# Binder mutations against an Erwinia DUF1640 protein

The target is a DUF1640 domain-containing protein from an unclassified Erwinia.

Target sequence: MEELNKRVELLEKDTHKISVDLATLTERSKNFATTASVDALVARCDSFVTKAEFNGKLHDFEVRLNDRLDRMDNRMNERFAKMDDRHMAMISRLDSRINATESRINAVDSKIFWGIFLPGMTAAIGWFIRTAVMT

Starting binder: GDDDDDDAEERFRRILERELRILRRGLRRVRRWIAKLKGLLEHIEELEEEADDDDDLEEIAEWKEEVEAAIDEHEVIAQNLKRSIARVRRAIS

Here is the predicted structure of the unmutated complex.
């Protein structure tokens, strides 16, 4: 009877320490959005009887978190590659149309230049030549 | 060593710091695209001021909408990344 009570007390102390350590790690891991996985690990701590088992479960949890980060990084790279492709296609499509429109706008300005400005310059130059030669 | 709790805390801190680096890389890439798209929008707006033809103005309005939609899409992604970064930073400290 007394030996059983001592064993139960030791298990309760070890379980409590493990639960406190996991609660600390749970708080730090909330940003991985893996709450269900952390909750499952905490529930399994009540059955732990050794530090070796606890460290084994922590290692498995750490591996799973690193795998989730690898998947997140890969998804972000894939999304950014698709985004880059879409924007390159958009820019390519717009570049031809923008250049064509800009040339039309500049051609209108060129007609104003050749129709108004250049004849005015020719008349001014002719007046200057006439003035310099005749006086 | 003396305390397995300190080792576990340090390992999870390194995982959180890795997540932060990934998120910050993503935010920098999105901000770079926002800057490029805003530069393109400025050029389109300059053409809008110069154009007098109704067909040209209609075409320019279509380009403007397409570029503005792309900018808005990236701003949403940037806001989501900023929120995630803030959450991870709080968890580290």
């Amino acid at each position: 009877m007394e030996e059983l009570n001592k064993r139960v007390e030791l298990l309760e102390k070890d379980t409590h320490k493990i639960s406190v350590d996991l609660a600390t790690l749970t708080e730090r891991s909330k940003n991985f959005a893996t709450t269900a996985s952390v909750d499952a690990l905490v529930a399994r701590c009540d059955s732990f009887v050794t530090k070796a088992e606890f460290n084994g479960k922590l290692h498995d949890f750490e591996v799973r978190l690193n795998d989730r980060l690898d998947r997140m990084d890969n998804r972000m790279n894939e999304r950014f590659a698709k985004m880059d492709d879409r924007h390159m296609a958009m820019i390519s499509r717009l570049d031809s149309r923008i250049n064509a429109t800009e040339s039309r706008i500049n051609a209108v300005d060129s007609k104003i230049f050749w129709g108004i400005f250049l004849p005015g310059m020719t008349a001014a130059i002719g007046w200057f030549i006439r003035t310099a030669v005749m006086t | 060593g003396d305390d397995d709790d300190d080792d576990a805390e340090e390992r999870f801190r390194r995982i959180l710091e890795r997540e932060l680096r990934i998120l910050r890389r993503g935010l920098r890439r999105v901000r770079r695209w926002i800057a490029k798209l805003k530069g393109l929008l400025e050029h389109i707006e300059e053409l809008e001021e110069e154009a007098d033809d109704d067909d040209d103005l209609e075409e320019i309005a279509e380009w403007k909408e397409e570029v503005e939609a792309a900018i808005d899409e990236h701003e949403v992604i940037a806001q989501n990344l900023k929120r995630s970064i803030a959450r991870v930073r709080r968890a580290i400290s």

All structures and effects on binding described here are computer predictions, not measurements.

1. Is predicted binding to the target diminished when the binder carries I22H and R87H? Yes, sharply, compared with the reference (the best design so far, here the starting one). In the binder's first helix, Ile22 rests against target Met72 and Asp73; in its second, Arg87 touches target Asn31. The variant has no reliable pose. Polar histidine may suit the methionine less than isoleucine does, but either mutation could be responsible.

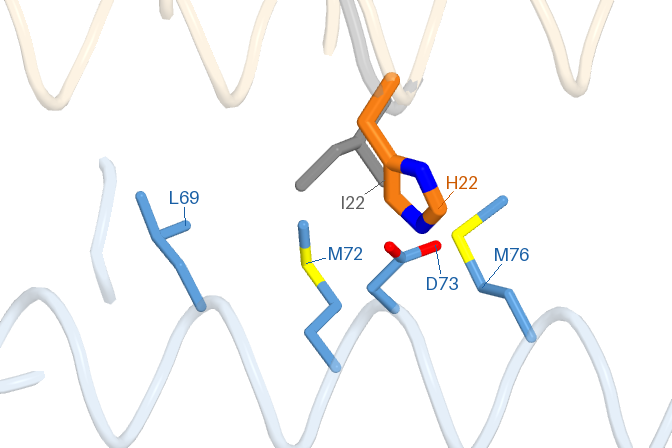
I22H on the reference pose near target Leu69, Met72, Asp73 and Met76, with the old side chain gray, the new one orange and target residues blue. Here and below, any dashes link polar atoms that lie close in one sampled model; the description keeps to bonds found in a majority of the models.

2. Would I15L with R87E make the binder better? Probably not; it looks worse. First-helix Ile15 lies against target Glu62, Leu65 and Asn66. Leucine is similarly hydrophobic but branches differently, while glutamate reverses the charge beside target Asn31. With no dependable model of the complex, the cause remains open.

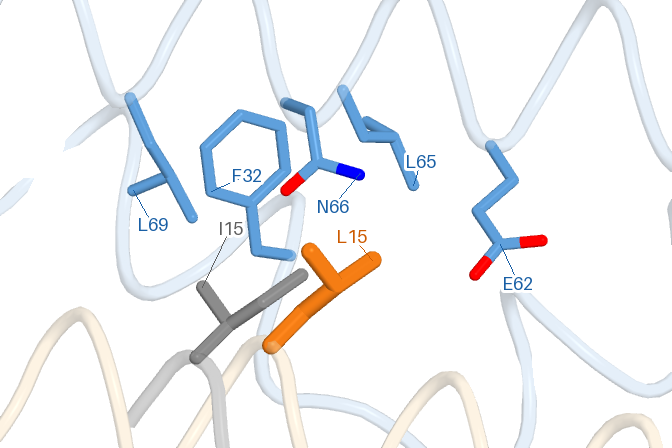
I15L with target Phe32, Glu62, Leu65, Asn66 and Leu69.

3. Statement: F12R with A51S would impair recognition of the target. True? True, recognition is predicted to suffer. First-helix Phe12 sits on target Leu58, Phe61 and Leu65, whereas Arg12 meets Val38. The binder shifts, and its Arg29 loses a salt bridge to target Asp84. Loop position 51 grazes target Ile105 either way, so the likelier cause is a charge placed at a hydrophobic patch.

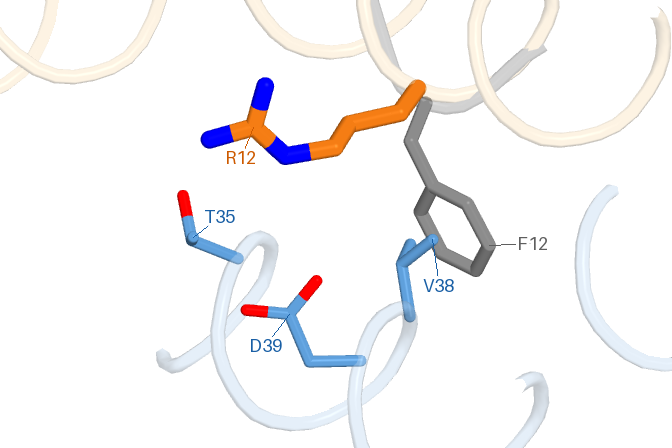
F12R, with the old binder overlaid on the new pose, near target Thr35, Val38 and Asp39.

4. How would binding to the target shift if the binder took on I15Y and I60Y? It would likely weaken greatly. Ile15 nestles against target Glu62, Leu65 and Asn66, while second-helix Ile60 only brushes target Thr101. Bulky tyrosine rings might crowd either site, but no trustworthy pose emerges to show it.

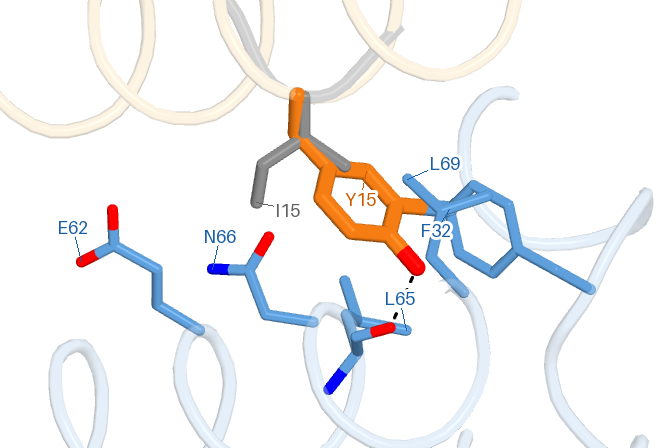
I15Y with target Phe32, Glu62, Leu65, Asn66 and Leu69.

5. Rank H43D plus E50D against the reference: which binds the target more strongly? The reference, by prediction. Late in the binder's first helix, His43 leans on target Ile98 and Glu50 skims target Ile105. The variant cannot be placed with confidence. Short, charged aspartate is a poor partner for isoleucine and tends to destabilize helices, either of which may contribute.

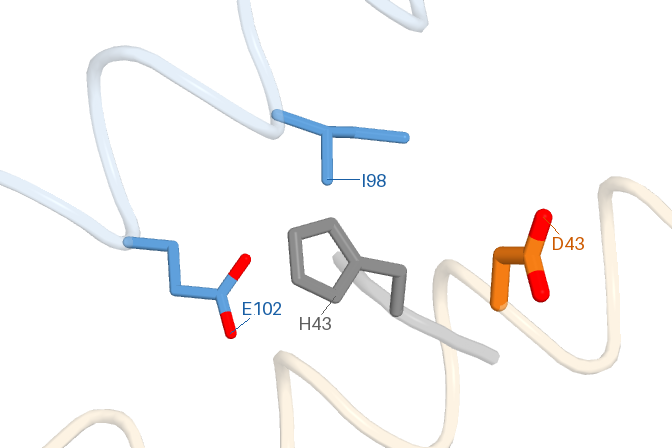
H43D with target Ile98 and Glu102.

6. Is predicted binding diminished in the I22N/E50F variant? Yes, greatly, and its pose is uncertain. Small, polar asparagine replaces the isoleucine against target Met72 and Asp73, plausibly giving up hydrophobic contact. Phenylalanine adds a ring at the fringe near target Ile105, and the effects cannot be separated.

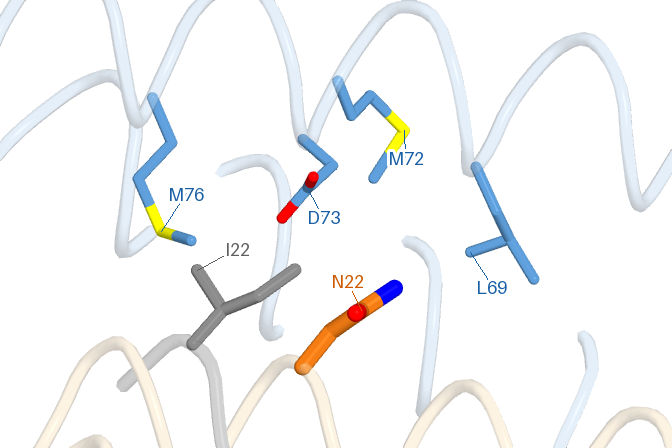
I22N with target Leu69, Met72, Asp73 and Met76.

7. Would I22M with L40A make the binder better? Probably not; it looks much worse, with no settled pose. Methionine keeps position 22 hydrophobic, so the branched shape of isoleucine may matter beside target Met72. However, alanine also trims first-helix Leu40, which lightly touches target Ile91, Leu94 and Ile98 and might help support the binder's fold.

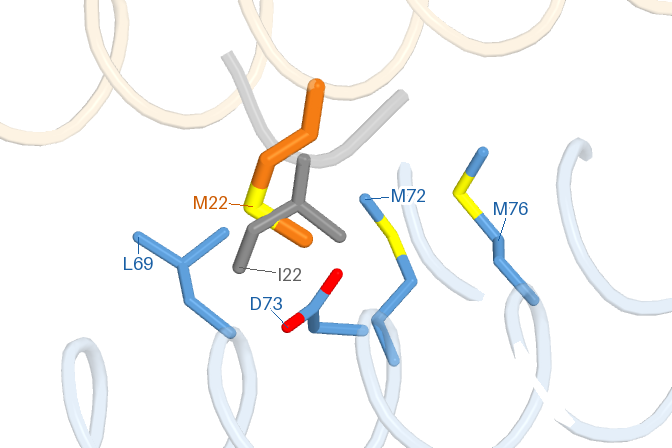
I22M with target Leu69, Met72, Asp73 and Met76.

8. Statement: R18K with H74Y would impair recognition of the target. True? Not true; predicted recognition improves greatly, and this variant becomes the reference. First-helix Lys18 keeps arginine's contact with target Leu69 and salt bridge to Asp70, adding a hydrogen bond to Asn66. Second-helix Tyr74, like histidine, lies against target Met83 and His87 and hydrogen-bonds to the latter. Binder Leu37 now meets target Ile91 and binder Glu73 meets target Met83, although binder Ile15 leaves target Asn66. Both mutations preserve the existing chemistry and may refine the fit; neither can be credited alone.

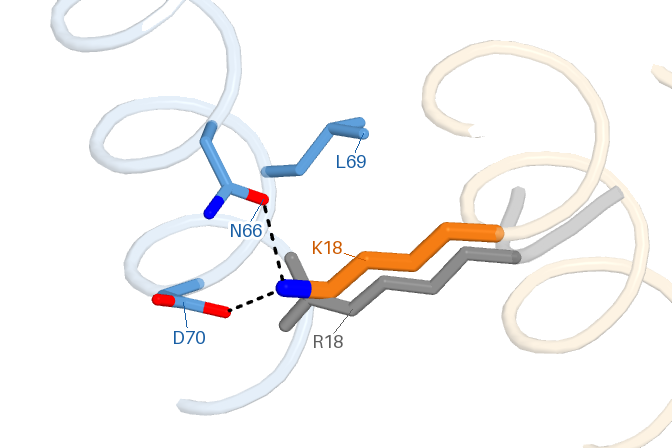
R18K with target Asn66, Leu69 and Asp70.

9. How would binding shift if the binder took on F12L and L81F? It would likely weaken a great deal. In the reference, Phe12 contacts target Leu58, Glu62 and Leu65; Leu12 instead meets Leu25, Arg28 and Ser29. Second-helix Leu81 just reaches target Phe80, whereas Phe81 settles against Met76 and Phe80. Binder Glu73 loses target Met83. Position 12 may need its aromatic ring, but these mixed changes do not clearly explain the decline.

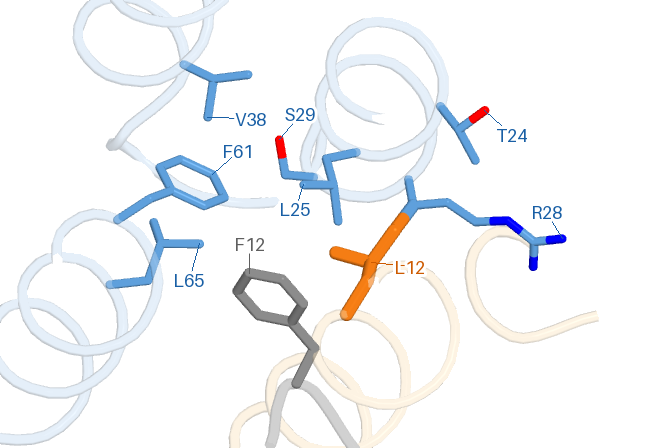
F12L with target Thr24, Leu25, Arg28, Ser29, Val38, Phe61 and Leu65.

10. Rank A8G plus W63R against the reference: which binds more strongly? The reference is predicted to, by a wide margin, and the variant lacks a credible pose. Second-helix Trp63 spreads across target Leu94, Arg97, Ile98 and Thr101. Arginine removes that broad ring and could be repelled by target Arg97. Glycine may also loosen the first helix, where Ala8 grazes target Leu58.

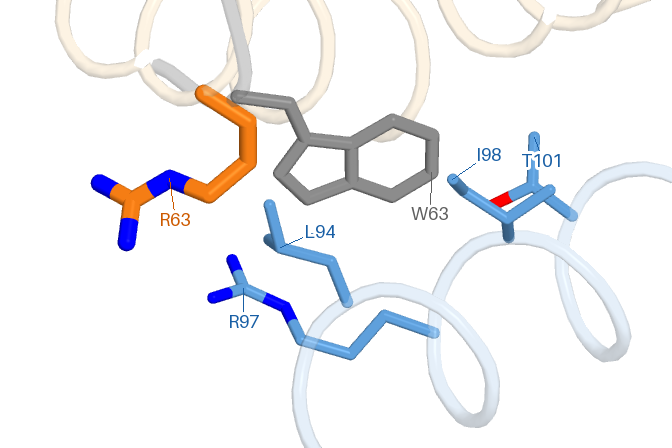
W63R on the reference pose with target Leu94, Arg97, Ile98 and Thr101.

11. Is predicted binding diminished in the L40W/E73S variant? Yes, severely, with no clear placement on the target. Tryptophan may be too large where Leu40 skirts target Ile91, Leu94 and Ile98. Serine cannot reproduce the salt bridge from second-helix Glu73 to target Arg86 and is probably too short to reach target Met83.

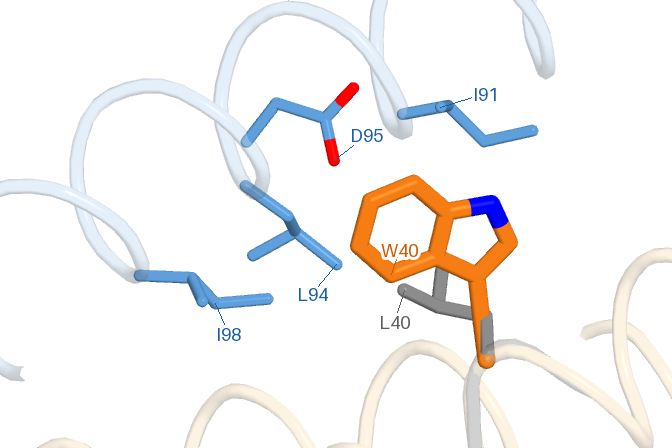
L40W on the reference pose with target Ile91, Leu94, Asp95 and Ile98.

12. Would A8L with N80G make the binder better? Probably not; it looks about unchanged, so the reference stays. Leu8 makes fuller contact with target Leu58 than alanine does, while second-helix position 80 has no lasting target partner as asparagine or glycine. The added contact may be worth little, or glycine's flexibility may offset it.

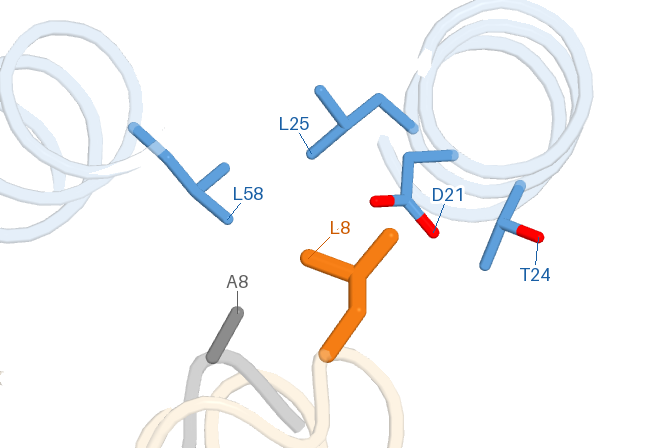
A8L with target Asp21, Thr24, Leu25 and Leu58.

13. Statement: V30Y with D56S would impair recognition of the target. True? True, and the predicted impairment is large. First-helix Tyr30 keeps valine's contact with target Phe80 and adds Met83. In the second helix, Asp56 touches target Thr101 and forms a salt bridge with Arg104; Ser56 instead hydrogen-bonds to Arg104 and touches Ile105. The binder moves, breaking the salt bridge from its Arg29 to target Asp84. The lost charge pairs may outweigh the new contacts.

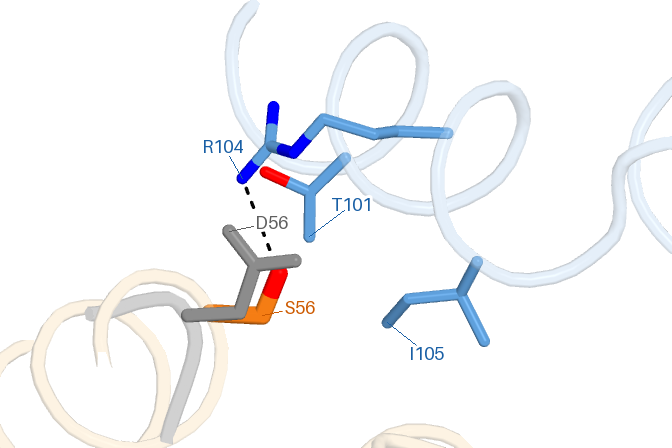
D56S, with the old binder overlaid on the new pose, near target Thr101, Arg104 and Ile105.

14. How would binding shift if the binder took on R29K and A91L? It would likely weaken substantially. First-helix Lys29 retains arginine's contact with target Phe80 and salt bridge to Asp84, and position 91, ending the second helix, has no stable partner before or after. These local contacts do not explain the result. The pose does shift, separating binder Leu37 and Leu47 from target Ile91 and Ile98, respectively.

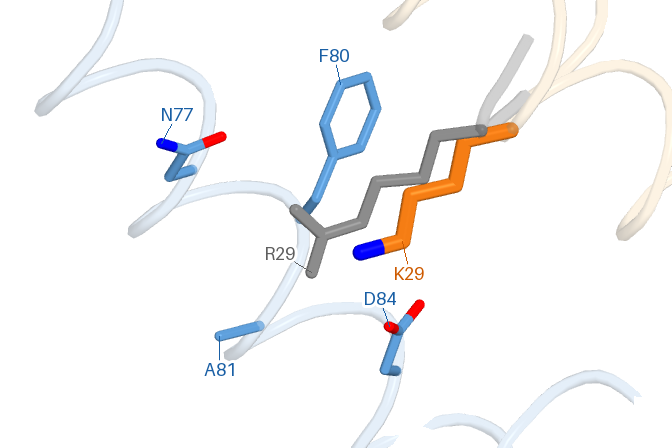
R29K with target Asn77, Phe80, Ala81 and Asp84.

15. Rank V30I plus E73Y against the reference: which binds more strongly? The reference appears far stronger. Ile30 meets target Phe80 as valine does, but Tyr73 gives up glutamate's contact with target Met83 and salt bridge to Arg86. The binder shifts, and its Leu37, Ile44 and Trp63 lose target Ile91, Ile98 and Thr101, respectively. Together with step 11, this suggests that the acid at position 73 helps hold the binder in place.

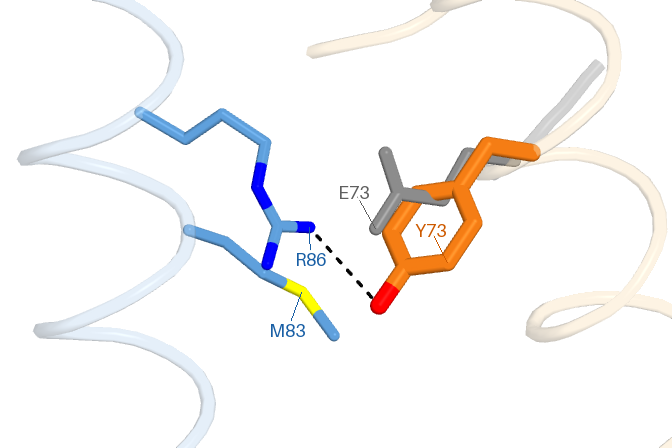
E73Y, with the old binder overlaid on the new pose, near target Met83 and Arg86.

16. Is predicted binding diminished in the A8V/R29H variant? No; it is enhanced, and the variant becomes the reference. Where Ala8 grazes target Leu58, Val8 fits against Asp21 and Leu25. His29 stays on target Phe80 and exchanges the Asp84 salt bridge for a hydrogen bond, so a full positive charge seems unnecessary there. Binder Ile22 also gains target Leu69. Closer packing may explain the improvement, though the mutations' shares are unknown.

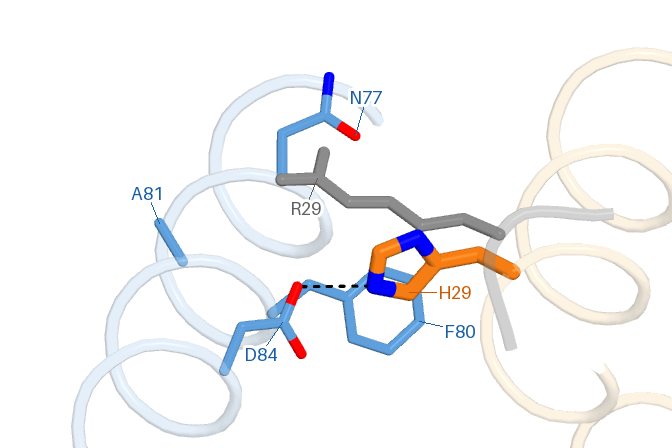
R29H with target Asn77, Phe80, Ala81 and Asp84.

The best design overall carries A8V, R18K, R29H and H74Y. It is predicted to bind far better than the starting design, with a confidently modelled interface.

Final binder: GDDDDDDVEERFRRILEKELRILRRGLRHVRRWIAKLKGLLEHIEELEEEADDDDDLEEIAEWKEEVEAAIDEYEVIAQNLKRSIARVRRAIS

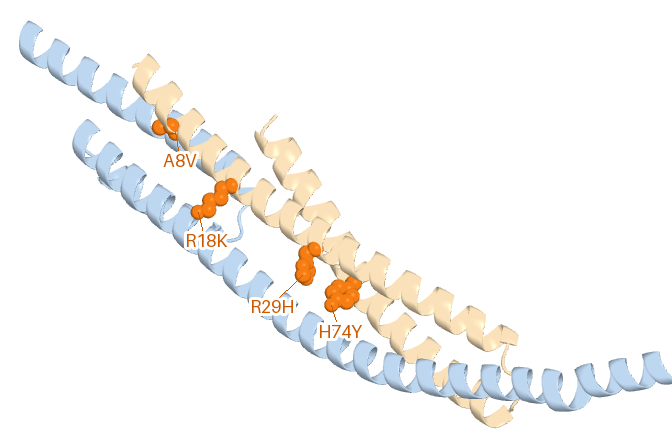
The whole final complex, with the target pale blue, the binder pale orange and side chains that differ from the start as orange spheres.

What does this target want from a binder? Because every step pairs mutations, preferences at single positions are inferences. The predictions favor a long strip of hydrophobic and aromatic side chains. In the final model, binder Val8 and Phe12 meet target Leu25, with Phe12 also on Phe32, and binder Ile15 and Ile22 cover target Leu65, Leu69 and Met72. Binder His29 and Val30 sit on target Phe80. Binder Trp33 and Tyr74 lie against target His87 and hydrogen-bond to Asp84, while binder Trp63 covers target Leu94 and Ile98.

The predictions also favor complementary charges along that strip: binder Arg11, Lys18 and Arg25 opposite target Glu62, Asp70 and Asp73, and binder Asp56, Glu59, Glu66 and Glu73 opposite target Arg104, Arg97, Arg93 and Arg86. They argue against replacing the binder's isoleucines at 15 and 22, its rings at 12 and 63 or its acids at 56 and 73, and against greatly resizing its Leu40.